Scientist: How does a small helical binder cover a surface where greasy side chains lie among arginines? That is the problem posed by this site on a Rhodobacterales protein containing a type IV restriction endonuclease Mrr domain.

The target sequence is: MATEMELAAILCSLILGGEVEQRHYFDVVDRRHHIRVDCETDSHVVEVGFDDKRSSNDSLHQALFSANLTGKLPMIVIIDTNGFEENVQYQIETVARMTGVSYMTVTEDFLIRWQMTEPFRQNRSTLFRQVETAAVN

The starting 68-residue minibinder is: MSPMALYMELLSLYIEILALIDEIQNGDGKHLPENKRRLIKAARRFFKLLDDDKEEGIRQGPTPEQLQ

Computed backbone of the complex, before any changes:
Amino acid sequence: MATEMELAAILCSLILGGEVEQRHYFDVVDRRHHIRVDCETDSHVVEVGFDDKRSSNDSLHQALFSANLTGKLPMIVIIDTNGFEENVQYQIETVARMTGVSYMTVTEDFLIRWQMTEPFRQNRSTLFRQVETAAVN
Amino acid sequence: MSPMALYMELLSLYIEILALIDEIQNGDGKHLPENKRRLIKAARRFFKLLDDDKEEGIRQGPTPEQLQ
Repeated sequence: MATEMELAAILCSLILGGEVEQRHYFDVVDRRHHIRVDCETDSHVVEVGFDDKRSSNDSLHQALFSANLTGKLPMIVIIDTNGFEENVQYQIETVARMTGVSYMTVTEDFLIRWQMTEPFRQNRSTLFRQVETAAVN
Repeated sequence: MSPMALYMELLSLYIEILALIDEIQNGDGKHLPENKRRLIKAARRFFKLLDDDKEEGIRQGPTPEQLQ
């Protein structure tokens, strides 16, 4: 059974190609503060949530502030482990669309499938060439 | 498709593809046209499974058109 940390790492590292738990610093009136971005790619700062663990307002706030601080595009990904209410999903997606935050959901089973089948994807181009060579000759 | 079911089907196809490549390249040639046909079919299924799983898994939320 995959932990929330393992699921977030699958999403961030294997699917999005990013780095987990990146820190960024800023100063407010003589004091240095930091935020922690759940997943960061070259182009995006990504807030990763679970369907029951974080309110939509917290996720939108974090994504937008992180985007402003880093100059990257904001994104929210919700990992759905228990079924996501359509009303809640509609509200989050609507506000994300209004504010320019990319929004997606993925299921726990998809992340587990992705991790389990990763070796096949790592060998994809090599296998494709082997098939072409054998089939042509 | 469950994680185990997808894994097992991909593994089965992967093993079949490698076995067919070996037979085509190193075998006696008796069934070459059939083995090439089987190879192409297995490879198409293998890559389609990978592509379809990615597309299905990332697009689970409603689209703007679905929300109106």

Colleague: All structures and effects on binding here are computed, not measured. Residues numbered above 100 are the target's, and lower ones are the binder's unless I say otherwise.

Scientist: Which binds more strongly, L10F/L39D/G57M or the start?

Colleague: The start, predicted to win by far. L10 lies against T117 and F120, L39 against V131, and G57 grazes F110. The variant has no reliable placement. Crowding or a charge beside V131 could be responsible, but I can't separate the replacements.

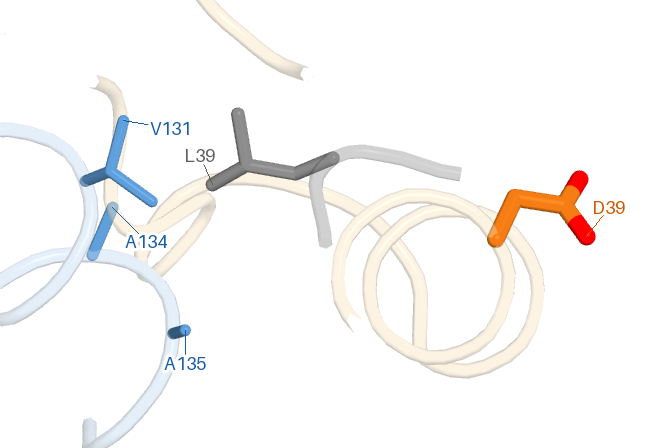
L39D, laid onto the earlier pose near V131, A134 and A135, with the old side chain gray, the new one orange and target residues blue. Here and below, any dashes link polar atoms that lie close in one sampled model; the text follows the consensus of the predictions, so the two can differ.

Scientist: Should I prioritize Y7L?

Colleague: No, predicted binding falls sharply. Y7, in the first helix, rests on M116 and F120, and with leucine no convincing complex forms. A shorter, branched side chain probably can't replace the ring's broad face.

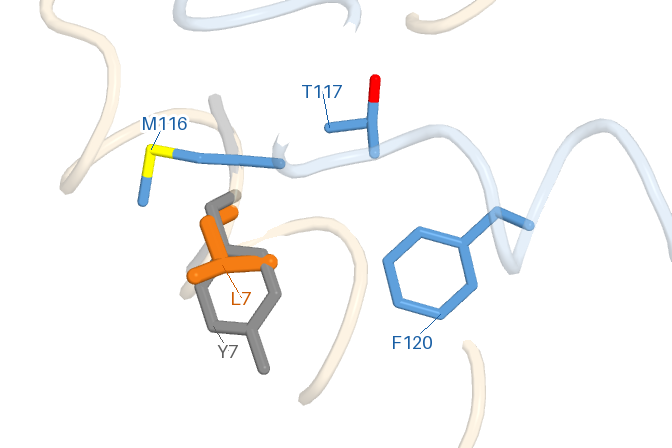
Y7L with target M116, T117 and F120.

Scientist: Is L6F the better binder?

Colleague: Yes, predicted better, so it becomes the best design so far. Phenylalanine touches R113 and T117, as leucine does, but may cover them more fully. Y7 also reaches T117, while M1 loses a backbone hydrogen bond to R113.

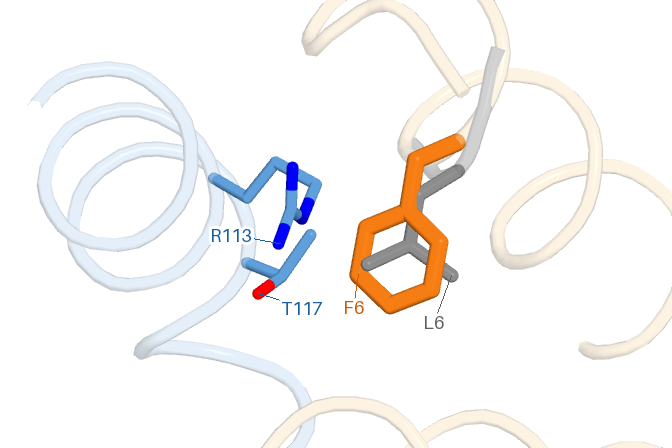
L6F with target R113 and T117.

Scientist: How does binding shift if we add R44K/D53L?

Colleague: Upward in the prediction, and both carry forward. Position 44 has no steady contact either way. D53, in the second helix, touches F110 and forms a salt bridge with R113. Leucine packs against both, plus W114 and T117, suggesting that this patch suits a nonpolar group. The pose also shifts, and E56 takes over pairing with R113.

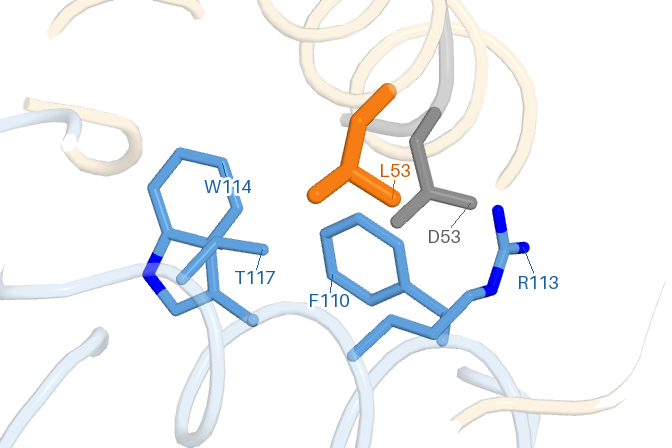
D53L with target F110, R113, W114 and T117.

Scientist: Is A43S stronger, weaker or unchanged?

Colleague: Unchanged, as modelled, so A43 stays. Both small side chains sit against V131, and the hydroxyl brings no evident benefit.

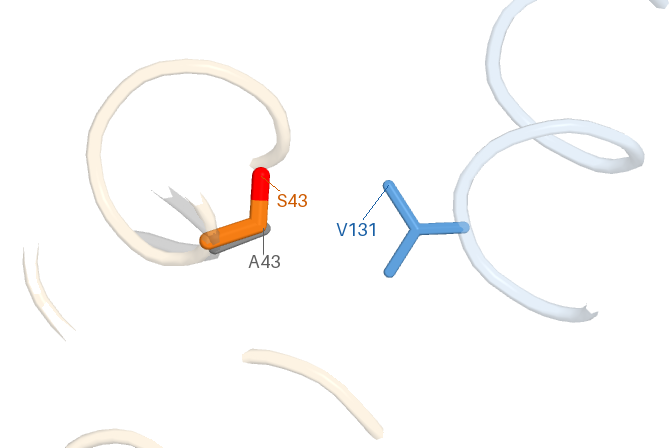
A43S with target V131.

Scientist: What does Q25M/Q60F/P62F do to binding?

Colleague: Predicted binding strengthens, making this the best design so far. Q25 only brushes T133 and A134, whereas methionine settles against them and N137. F60 gives up glutamine's hydrogen bonds to T107 but still meets V106, T107 and F110. In the tail, F62 keeps proline's contacts with the target's I15, M104 and V106 and adds the target's L11, L16 and F110. Burying more nonpolar surface probably helps, though no single replacement can take the credit.

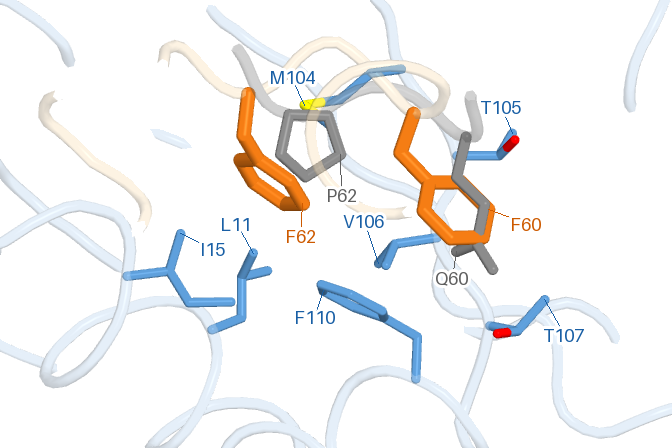
P62F and Q60F with target L11, I15, M104, T105, V106, T107 and F110.

Scientist: How does A43V/F46N rank against that design?

Colleague: They look equivalent in the prediction, so neither is kept. Valine still meets V131. F46 lies on F120 and L127, while asparagine scarcely reaches L127. The contacts don't explain why that loss is tolerated.

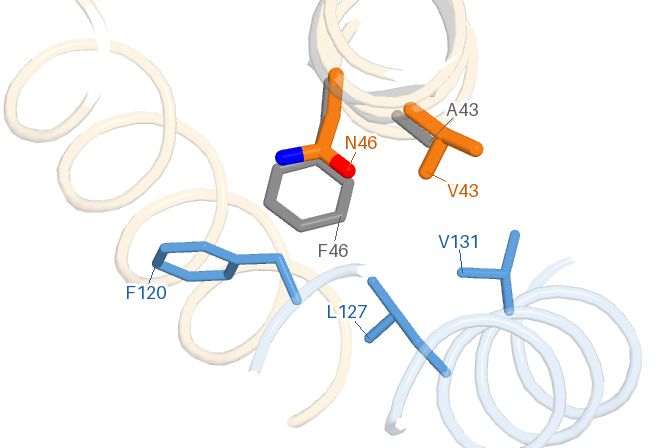
F46N and A43V with target F120, L127 and V131.

Scientist: Is P3E/Y14K/L67F worth making?

Colleague: No, predicted binding drops. E3 keeps proline's neighbors but puts a negative charge near D109. K14 retains F120 but loses tyrosine's contact with L127 and hydrogen bond to N123. F67 adds the target's I15 and F110 to its W114 contact. Repulsion is a plausible cause, but it isn't isolated.

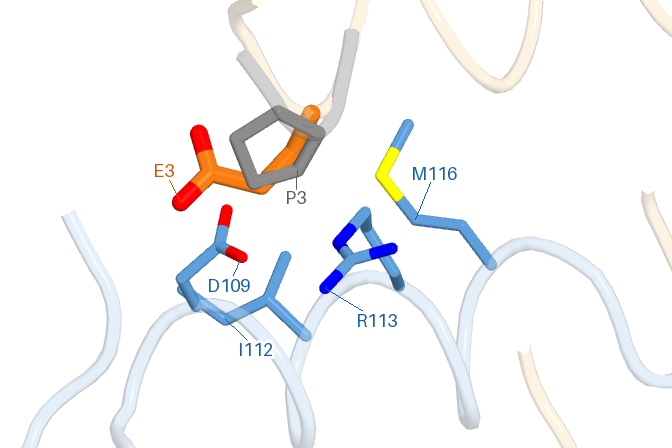
P3E with target D109, I112, R113 and M116.

Scientist: Does Y14S improve on the best design so far?

Colleague: No, it is predicted comparable. Serine hardly touches F120 and loses L127 and N123, while L18 now meets L127, perhaps compensating. Y14 stays, though it seems dispensable.

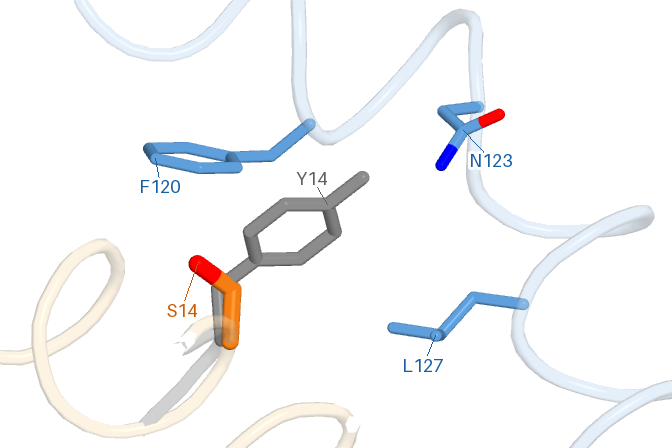
Y14S with target F120, N123 and L127.

Scientist: Does binding move with M1N/I21Y/F46W?

Colleague: Not in the prediction, so we leave them out. Position 1 only skims D109 either way. Y21 keeps Q130 and A134 but loses V131. W46 adds R124 to F120 and L127, while F47 loses L127. The larger rings seem merely to redistribute the packing.

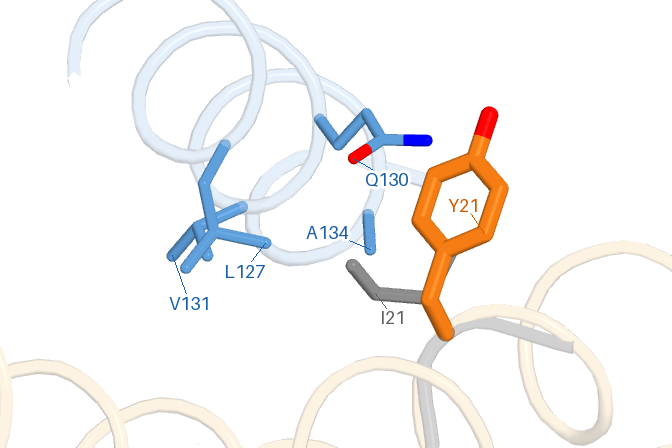
I21Y with target L127, Q130, V131 and A134.

Scientist: Where would you sort L11K/D51N?

Colleague: Under no predicted change, and neither carries forward. K11 leans on F120 as leucine does, presumably through its carbon chain. N51 loses the salt bridge to R124, which may be worth little when water competes for the charges.

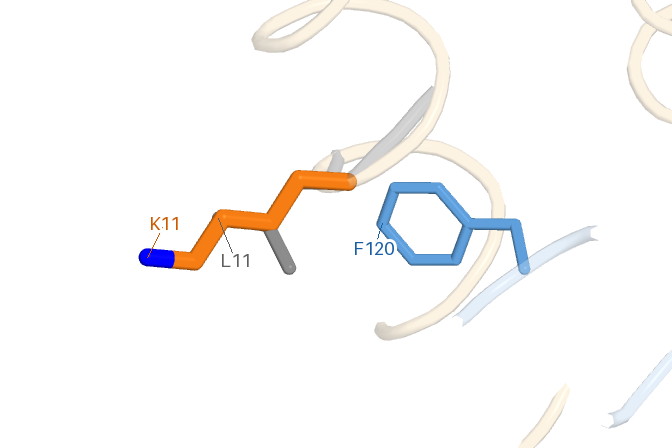
Binder L11K with target F120.

Scientist: What follows from M1Q/L11F/P64K?

Colleague: Modelled binding stays level, and the design stays as it is. Position 1 still grazes D109, position 64 has no lasting contact, and F11 meets F120. Position 11 apparently accepts quite different side chains.

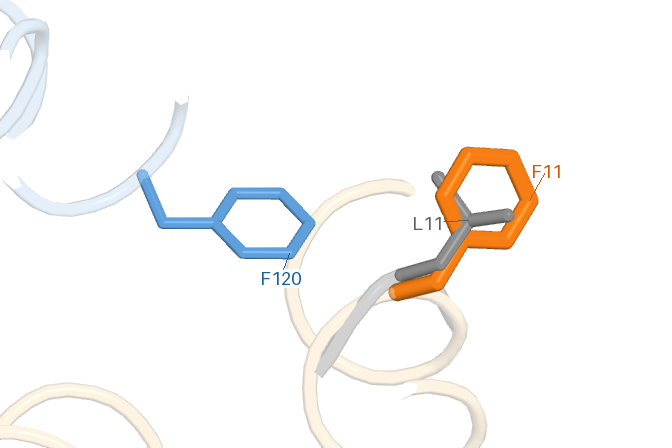
Binder L11F with target F120.

Scientist: Which is stronger, F47Y/L53Y or the best design so far?

Colleague: The best design so far, by a wide predicted margin. Y47 keeps R124 and F128 but loses L127. Y53 hydrogen-bonds to the target backbone at F110, R113 and W114, yet loses T117, and L50 leaves F120. Extra bulk and hydroxyls may disturb close nonpolar packing, though either replacement could be responsible.

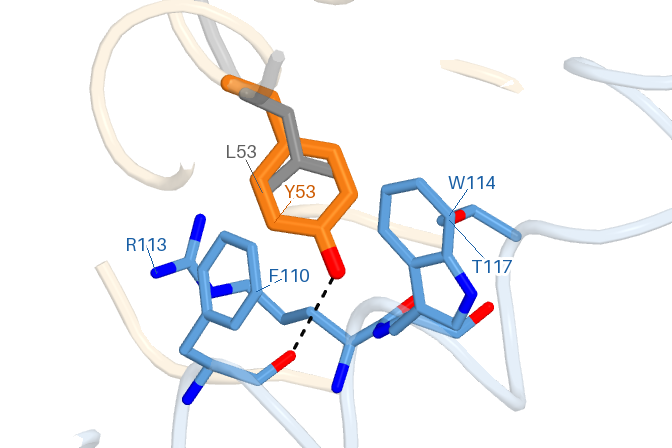
L53Y with target F110, R113, W114 and T117.

Scientist: Should I favor I40E/D51K?

Colleague: There's no particular reason, since predicted binding is unchanged. I40 only brushes A135, and neither new side chain holds a contact. Even reversing the charge opposite R124 is tolerated, again suggesting that this salt bridge matters little.

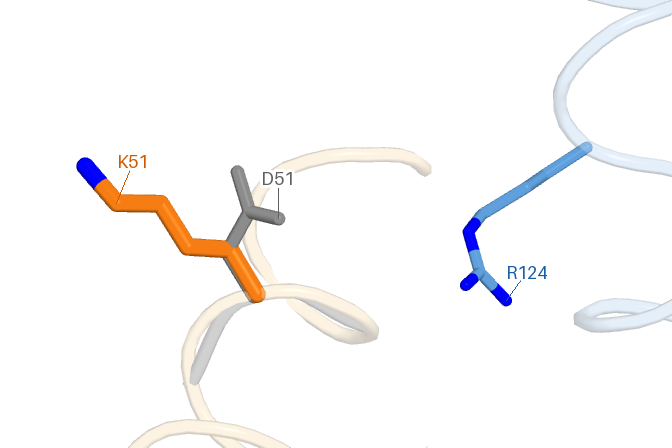
D51K with target R124.

Scientist: Is K36M/F47L/D51Q an improvement?

Colleague: No, it is predicted far worse, with no dependable binding arrangement. Beforehand, K36 meets A135 and hydrogen-bonds to the N137 backbone, F47 covers R124, L127 and F128, and D51 pairs with R124. Since position 51 tolerates other changes, I suspect losing the F47 ring, but K36M could contribute.

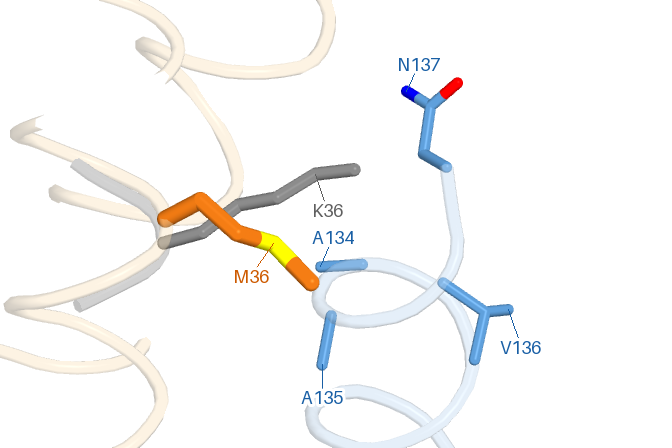
K36M, laid onto the earlier pose near target A134, A135, V136 and N137.

Scientist: Which way does M25P/E56L move binding?

Colleague: Neither way, as computed, so M25 and E56 stay. Proline loses methionine's packing on T133, A134 and N137. L56 keeps F110 and gives up both the attraction to R113 and the like charge near D109, which may cancel.

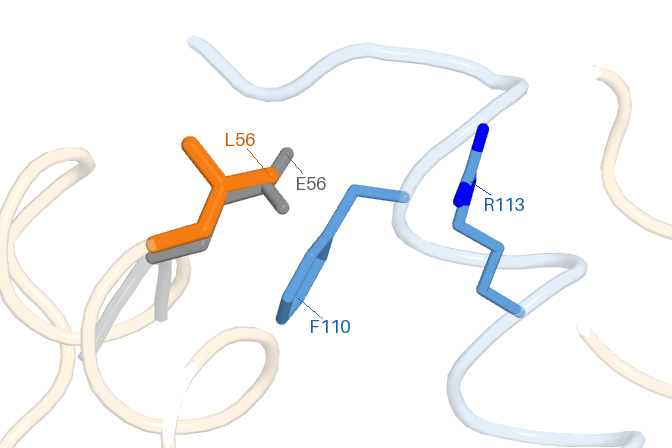
E56L with target F110 and R113.

Scientist: Stronger, weaker or unchanged for Y14F/K36L?

Colleague: Unchanged in the prediction, and neither is kept. F14 still covers F120 and L127, and L36 still meets A135. Their hydrogen bonds to N123 and N137 disappear at no apparent cost, which strengthens my suspicion about F47L.

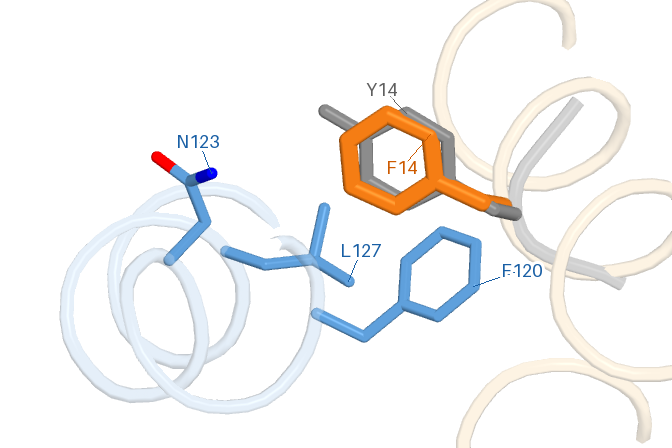
Y14F with target F120, N123 and L127.

Scientist: So which design is best overall?

Colleague: The one carrying L6F/Q25M/R44K/D53L/Q60F/P62F, predicted to bind far better than the start, with a confidently modelled interface.

Its sequence is: MSPMAFYMELLSLYIEILALIDEIMNGDGKHLPENKRRLIKAAKRFFKLLDDLKEEGIRFGFTPEQLQ

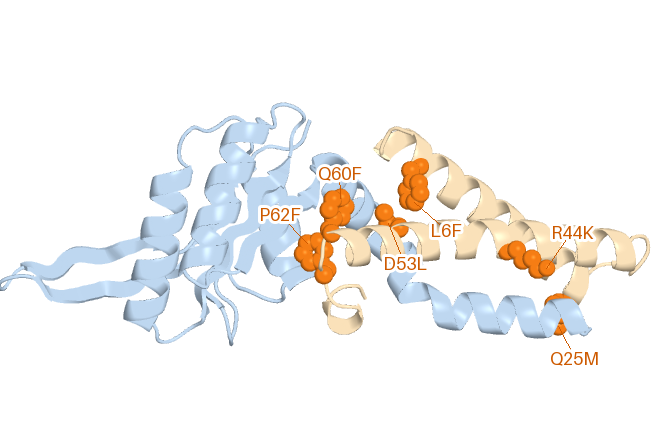
The final complex, with the target pale blue, the binder pale orange and side chains that differ from the start as orange spheres.

Scientist: What does this target want from a binder?

Colleague: The predictions favor close nonpolar packing along its helical face. The clearest cases are aromatic rings at binder position 6, against R113 and T117, and position 7, against M116 and F120. With evidence only from combined replacements, they also favor leucine at 53 beside F110 and W114, phenylalanine at 47 over L127 and F128, and phenylalanines at 60 and 62 around V106 and F110.

Positions 11, 14, 43, 46 and 51 allow some variety, and the hydrogen bonds and salt bridges that can be given up without predicted loss include those from 14, 36 and 51. Avoid trading Y7 for leucine. Be wary of changing F47, putting tyrosine at 53, or placing acids beside V131 or D109, although each of those appears only alongside other replacements.